# Fitting a helical minibinder to snail dermatopontin-like protein

Charged and polar side chains are well solvated in water, so a binder that buries them must offer suitable partners in return. This site on the dermatopontin-like protein of Biomphalaria posed that problem on a surface built largely of loops, where acids and arginines lay among aromatic rings. A 74-residue minibinder met it with its second and third helices. All structures and binding outcomes described here were computed, not measured.

Target sequence: MPTAHVNIFLLGLALVHGYVNEFDRPFSFKCGENKIISHLSSVHDNRFEDRVFDIFCRSVSFTRNCAQSDYVNDFRKPINFVCPSKKFLTGIESYHKNEFEDRRFRFTCCTASESPGGCNTTSYLNEYDSEMTFSLPQGQGIRGLRSSFNRYYHDRRWRLTLCKL

Starting binder: MPELEKEFKRIIDRAKEIAPTIKNEEIRKRIEEFIKRKEEYGKQAKTKEEINYWLIKAKRTLIDAEEVREEENQ

Predicted starting complex, target first:
């Protein structure tokens, strides 16, 4: 359903969740100065075949040398992204195209540690069509994101690479 | 509006013809569920813009069904 002519009658259902986007709509989220992304959650909707995202940041000692990537995926193709130069994730931009029922993403990364440490990759944070919820452990930052698209769910599962600050 | 409604029905009917020929049961069920939902939502559409929105989604389901069948028969 096009959003241009619909006053969302979802206030009683969705409530104020703080999502950064509406279904089908693009978003651009960046943390403020001296912050890194520390929370990422998402809900899929089978009518729109899209997700809304909720994103929070946590303070760190500093951020510097911030840079945004190009879009890292074509529609319906995998994402395998690592912040360059040992930088940490501080921003996400995305847009949806109904023709593909998928999103393209690009990421902003900043230096946020003098001596970043060892890394590990999470398991999948969500099943297809299911809610994703992620909270960053203390002392770590997100350095990478991996995702695959499944055309039988019109959805993505996500894994993150976390490294010590 | 009647022309878009006719095209929407034609696309849905074609997808309904193809989906039962998919051999993999789990994939067939997923595609048939997409067809059912898109038909239901498209029938509720009241404007040209809404019908076109669901027509685009229906065309995607038809493409996906055709691709699965082709892959199974290669």
């Amino acid at each position: 359903m096009p959003t241009a002519h619909v006053n969302i009658f979802l206030l009683g259902l969705a409530l104020v969740h703080g999502y950064v986007n509406e279904f089908d709509r693009p978003f651009s989220f960046k943390c403020g100065e001296n912050k890194i992304i520390s929370h990422l959650s998402s809900v899929h909707d089978n009518r729109f075949e899209d997700r809304v995202f909720d994103i929070f940041c946590r303070s760190v000692s500093f951020t510097r040398n911030c840079a945004q990537s190009d879009y890292v995926n074509d529609f319906r193709k995998p994402i395998n992204f690592v912040c360059p130069s040992k930088k940490f994730l501080t921003g996400i931009e995305s847009y949806h195209k109904n023709e593909f029922e998928d999103r393209r993403f690009r990421f902003t990364c900043c230096t946020a540690s003098e001596s970043p440490g060892g890394c590990n990759t999470t398991s999948y944070l969500n099943e297809y069509d299911s809610e994703m919820t992620f909270s960053l452990p203390q002392g770590q930052g997100i350095r990478g994101l991996r995702s695959s698209f499944n055309r039988y769910y019109h959805d993505r599962r996500w894994r993150l690479t976390l490294c010590k600050l | 509006m009647p022309e878009l409604e006719k095209e929407f029905k034609r696309i849905i009917d074609r997808a309904k013809e193809i989906a039962p020929t998919i051999k993999n049961e789990e994939i067939r069920k997923r595609i048939e569920e997409f067809i059912k939902r898109k038909e239901e939502y498209g029938k509720q559409a009241k404007t040209k813009e809404e019908i076109n929105y669901w027509l685009i989604k229906a065309k995607r389901t038809l493409i996906d069904a055709e691709e699965v069948r082709e892959e199974e028969n290669q």

Each mutant was made from, and compared with, the best design so far, called the template. Residues belong to the binder unless identified as the target's.

## 1. Y53S

On helix 3, Y53 lay against the target's D24 and N98, hydrogen-bonding to the former and, through its own backbone, to the latter. Serine was predicted to impair binding. It only grazed target N98, and although K57 gained a salt bridge to target D24, this apparently could not replace the ring's reach and packing.

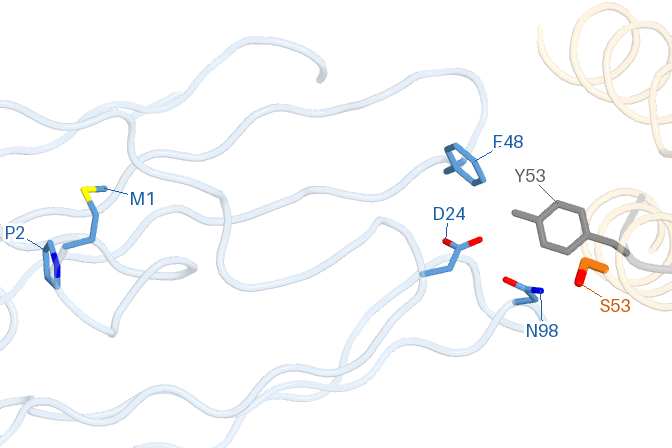
Y53S near target D24, F48 and N98, with the old side chain in gray, the new one in orange and target residues in blue. The close-ups each come from a single predicted structure, whose polar contacts are dashed; a bond that most other predictions lack is treated as absent in the text.

## 2. V68T

V68, farther along helix 3, packed against target Y152. With threonine, the modelled interface improved, and this mutant became the template. T68 kept the packing and added a hydrogen bond to that tyrosine, while I31 also came into contact with it. Threonine has nearly the shape of valine, so it probably supplied a polar partner without disturbing the fit.

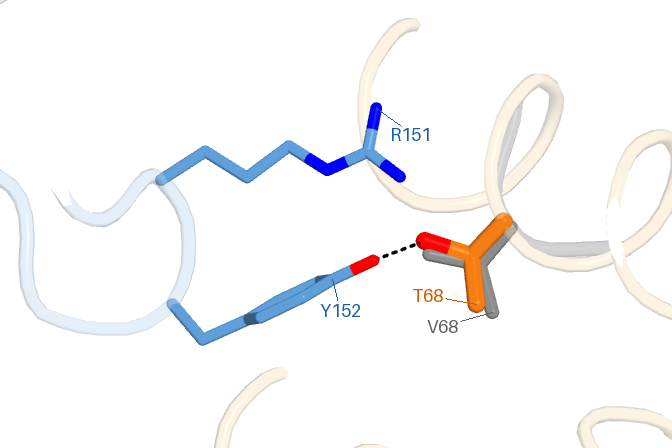
V68T beside target R151 and Y152.

## 3. R30L

R30 on helix 2 formed a salt bridge with target D129, bonded to the backbone of target Y152 and rested on target Y153. Leucine left predicted binding essentially unchanged and was not adopted. It packed against both tyrosines, suggesting that nonpolar contact could offset the lost polar bonds.

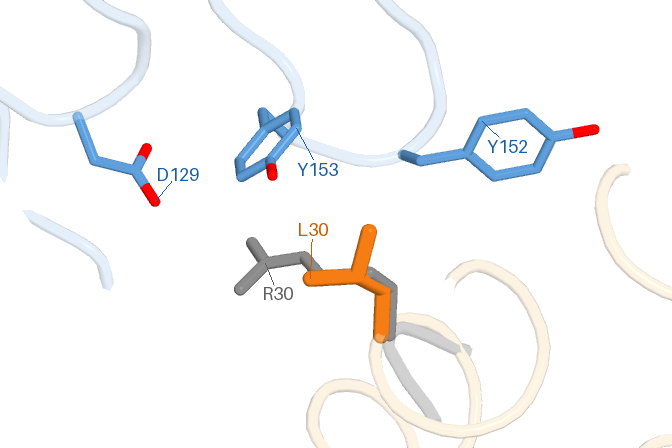
R30L with target D129, Y152 and Y153.

## 4. R60H

R60 on helix 3 lay against target R76, despite their like charges, and hydrogen-bonded to the backbone of target E99. The modelled interface deteriorated sharply with histidine. Yet H60 kept the backbone bond, bonded to target R76 and touched target F100, while I56 lost contact with target N98. These contacts did not explain so large a penalty.

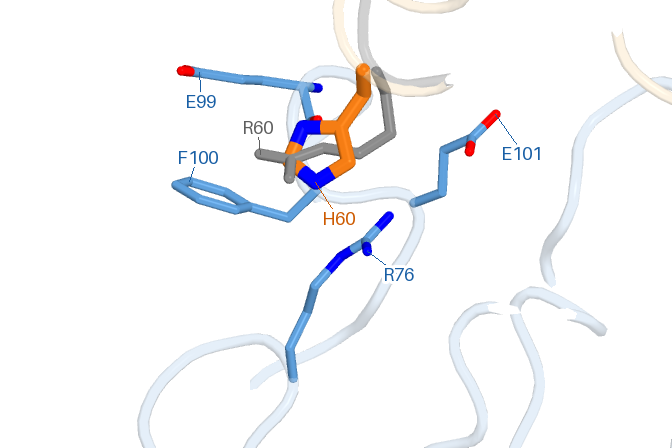
R60H among target R76, E99, F100 and E101.

## 5. E67K

E67 on helix 3 formed a salt bridge with target R151. Reversing its charge was predicted to impair binding. Lysine still touched the arginine, but an attractive pair had become two neighbouring cations, the likely source of the loss.

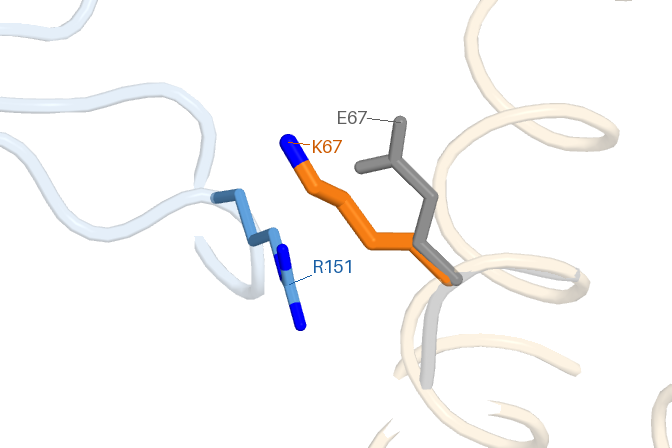
E67K beside target R151.

## 6. W54F

The indole of W54, on helix 3, packed against target R47. Phenylalanine was predicted to improve binding and was carried forward. F54 kept that contact, K57 packed against target E101, and R37 traded its salt bridge to target E49 for a hydrogen bond to target N46. The smaller ring may have let the helices settle more closely, though the contacts gave no clear cause.

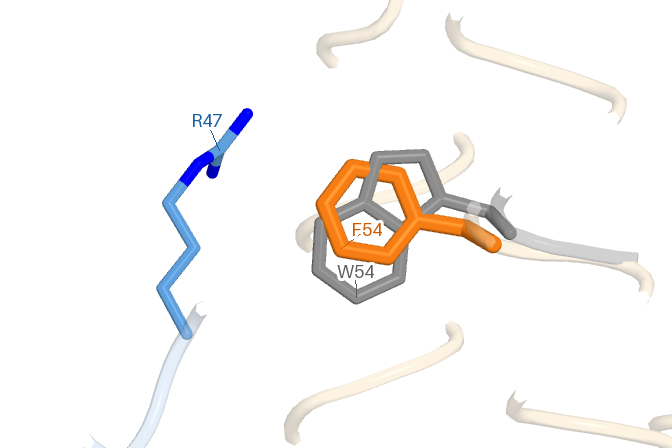
W54F against target R47.

## 7. Y41Q

Y41 met target R47 from helix 2. When glutamine took its place, the modelled interface deteriorated. Q41 still touched the arginine, and R37 switched back from target N46 to E49. An aromatic face can attract a guanidinium group, and the amide was probably a poorer partner.

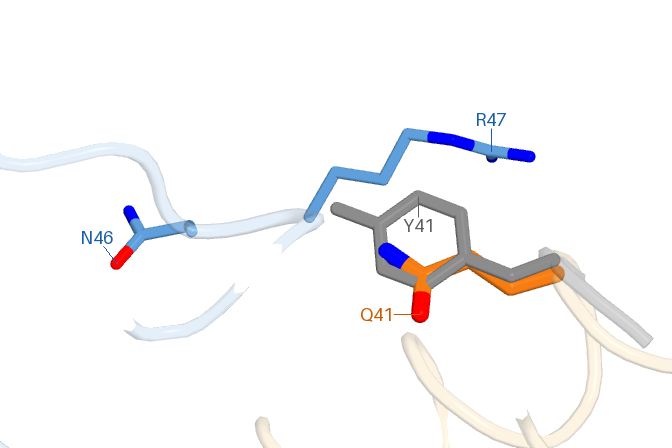
Y41Q near target N46 and R47.

## 8. R60F

Phenylalanine replaced R60, which sat against target R76 and bonded to the backbone of target E99. A severe impairment of binding was predicted. F60 merely packed on target E99, and a new salt bridge between D64 and target R151 did not compensate. As with histidine, a rigid ring seemed a poor substitute for a long, flexible cation.

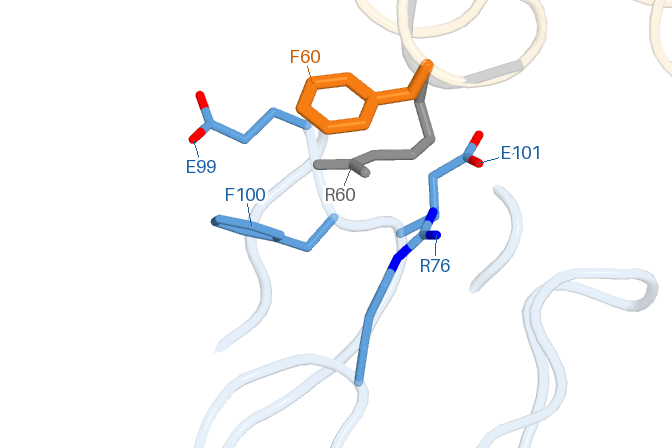
R60F among target R76, E99, F100 and E101.

## 9. D64N

D64 on helix 3 made a salt bridge with target R76 and touched target R151. Its neutral counterpart, asparagine, was predicted to impair binding. N64 hydrogen-bonded to the target's R76, H154 and R151 backbone, but between two arginines a negative charge was apparently worth more than these bonds.

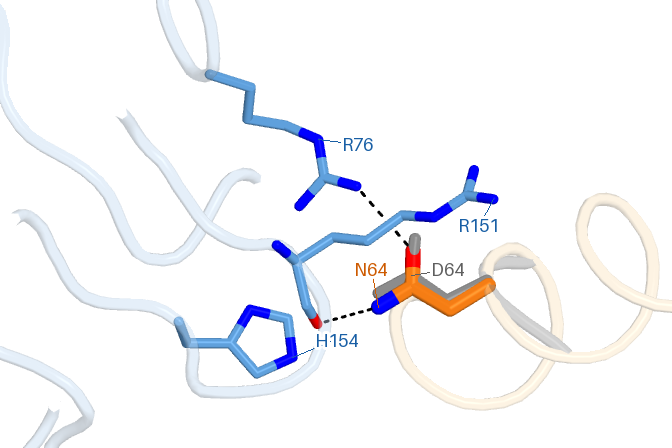
D64N with target R76, R151 and H154.

## 10. I31Y and K57S

I31 on helix 2 packed against target Y152. K57 on helix 3 lay along the target's F48, N98 and E101, bonding to the F48 backbone and to N98 and forming a salt bridge with E101. In the double mutant, the modelled interface deteriorated greatly.

Y31 found no lasting contact, S57 made only a hydrogen bond to target E101, and T68 exchanged its bond to target Y152 for one to R151. Losing the lysine's network was a plausible cause, but neither mutation was tested alone.

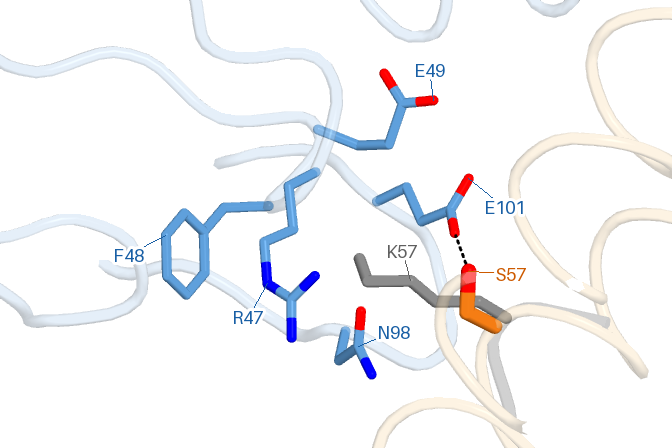
K57S among target R47, F48, E49, N98 and E101.

## 11. R30L and F34D

On helix 2, R30 paired with target D129, bonded to the backbone of target Y152 and packed on target Y152 and Y153. F34 rested on both tyrosines and target H154. Together, the mutations were predicted to improve binding, and both entered the template.

L30 covered the tyrosines, while D34 hydrogen-bonded to target H154 despite lying near the like charge of target E49. R37 regained its salt bridge to that glutamate, and T68 added a bond to target R151. Since R30L had been neutral in an earlier template, the gain may have come from F34D or from the combination.

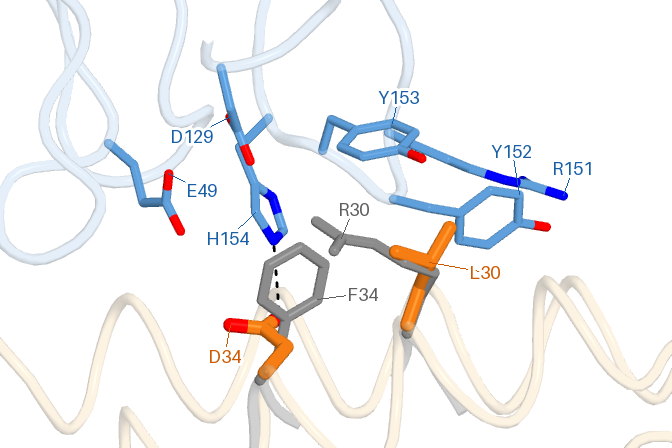
F34D and R30L with target E49, D129, R151, Y152, Y153 and H154.

## 12. R60D

Aspartate reversed the charge of R60, the neighbour of target R76 and partner of the target's E99 backbone. The modelled interface deteriorated drastically. D60 did form a salt bridge with target R76, but it lost the backbone bond and approached the negative charge of target E101. All three replacements were shorter than arginine and lacked its guanidinium group, so reach and chemistry may both have mattered.

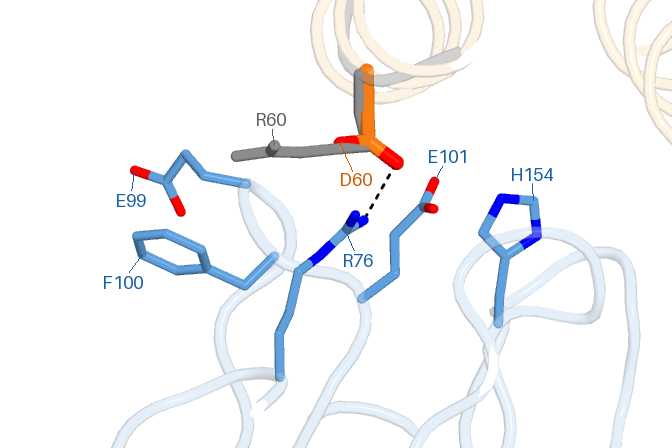
R60D near target R76, E99, E101 and H154.

## 13. L30F and T68S

L30 packed against target Y152 and Y153, while T68 touched target Y152 and hydrogen-bonded to it and to target R151. This pair of mutations was predicted to impair binding. F30 still met both tyrosines, and S68 kept the hydrogen bonds but lost the packing. Either the missing methyl group or the bulkier ring could have been responsible.

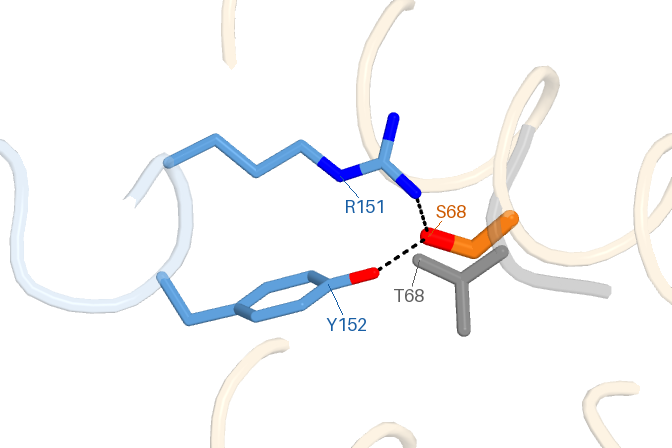
T68S beside target R151 and Y152.

## 14. D34R

D34 bonded to target H154 and sat close to target E49. With arginine there, the modelled interface deteriorated. R34 kept the histidine bond and reached target E101 and the target's R151 backbone, while Y41 lost contact with target N46. Despite its added partners, the long side chain may have crowded this position.

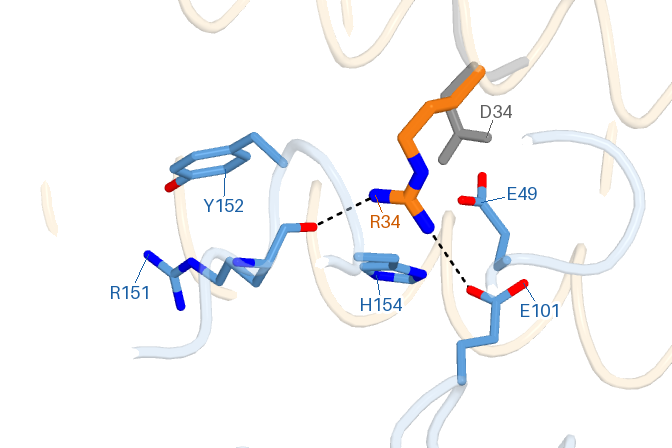
D34R with target E49, E101, R151 and H154.

## 15. D34S

Serine removed the charge of D34, which lay between the target's H154 and E49. Predicted binding held about level, and the template kept aspartate. S34 still hydrogen-bonded to target H154, suggesting that a small polar group sufficed, charged or not.

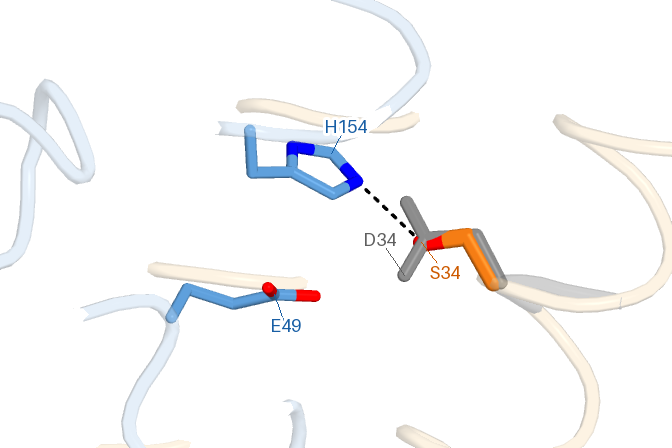
D34S near target E49 and H154.

## 16. Q44R

Q44 on helix 2 only brushed target R47. Arginine made no appreciable difference to the modelled interface and was not retained. It formed no persistent target contact, so its charge probably remained in solvent.

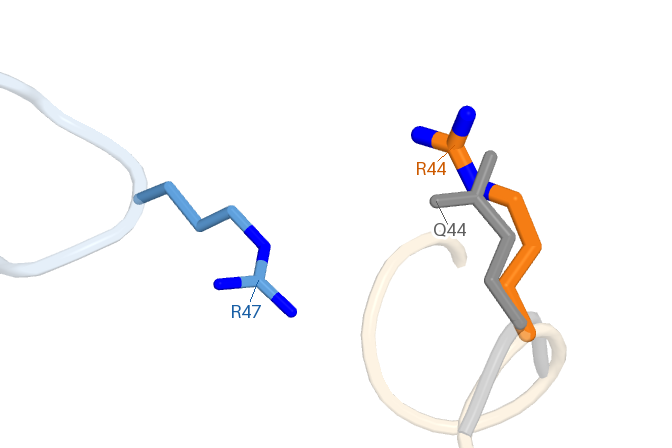
Q44R near target R47.

## 17. Q44N

Asparagine shortened Q44, whose contact with target R47 was marginal. Binding was again predicted to stay much the same, and glutamine remained. N44 had no stable partner on the target, consistent with a position outside the working interface.

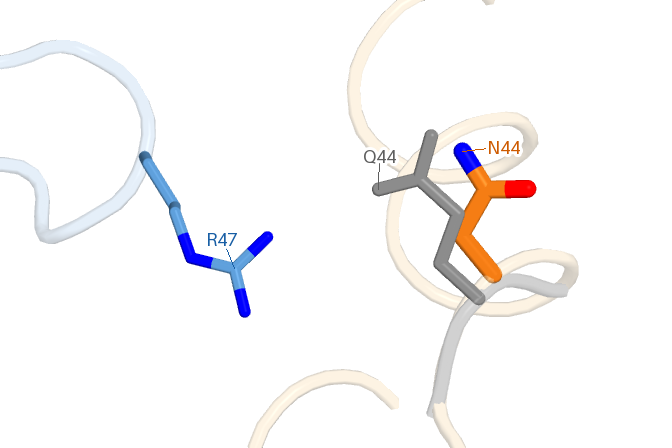
Q44N near target R47.

## The final design and what the site favors

The best design was the template established by mutant 11, carrying R30L, F34D, W54F and T68 in place of V68. It was predicted to bind far better than the starting binder, and its interface was modelled with confidence.

Final binder: MPELEKEFKRIIDRAKEIAPTIKNEEIRKLIEEDIKRKEEYGKQAKTKEEINYFLIKAKRTLIDAEETREEENQ

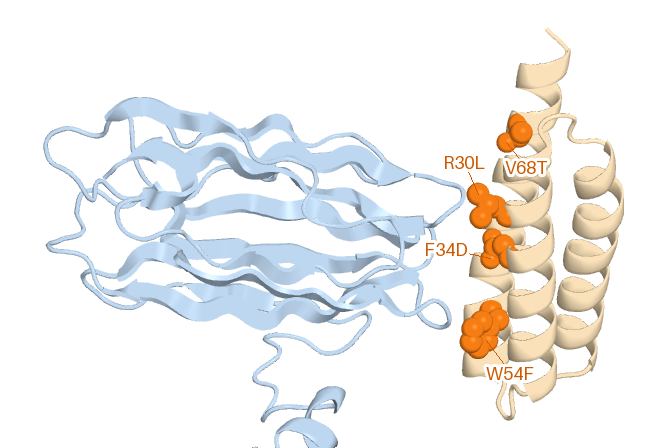
The final complex, with the target in pale blue, the binder in pale orange and side chains that differ from the start as orange spheres.

The predictions favored helix 3 as the main carrier of polar recognition. They preferred tyrosine at 53 against the target's D24 and N98, arginine at 60 beside the target's R76 and E99 backbone, and acids at 64 and 67 facing the target's R76 and R151. Lysine at 57, bridging the target's F48, N98 and E101, also looked worth keeping, though that evidence came from a double mutant.

Around the target's rings and R47, the models favored close fit over bulk. Tyrosine at 41 and phenylalanine at 54 suited target R47, and threonine at 68 offered both packing and a hydrogen bond to target Y152. Leucine served at 30 against the target's tyrosines, alongside a small polar residue at 34 for target H154. Position 44 tolerated both changes tried.

The changes predicted to be costly were replacing R60, neutralizing D64, placing a cation at 67 or arginine at 34, and giving up the rings at 41 or 53. An added salt bridge or hydrogen bond did not by itself signal a better modelled interface.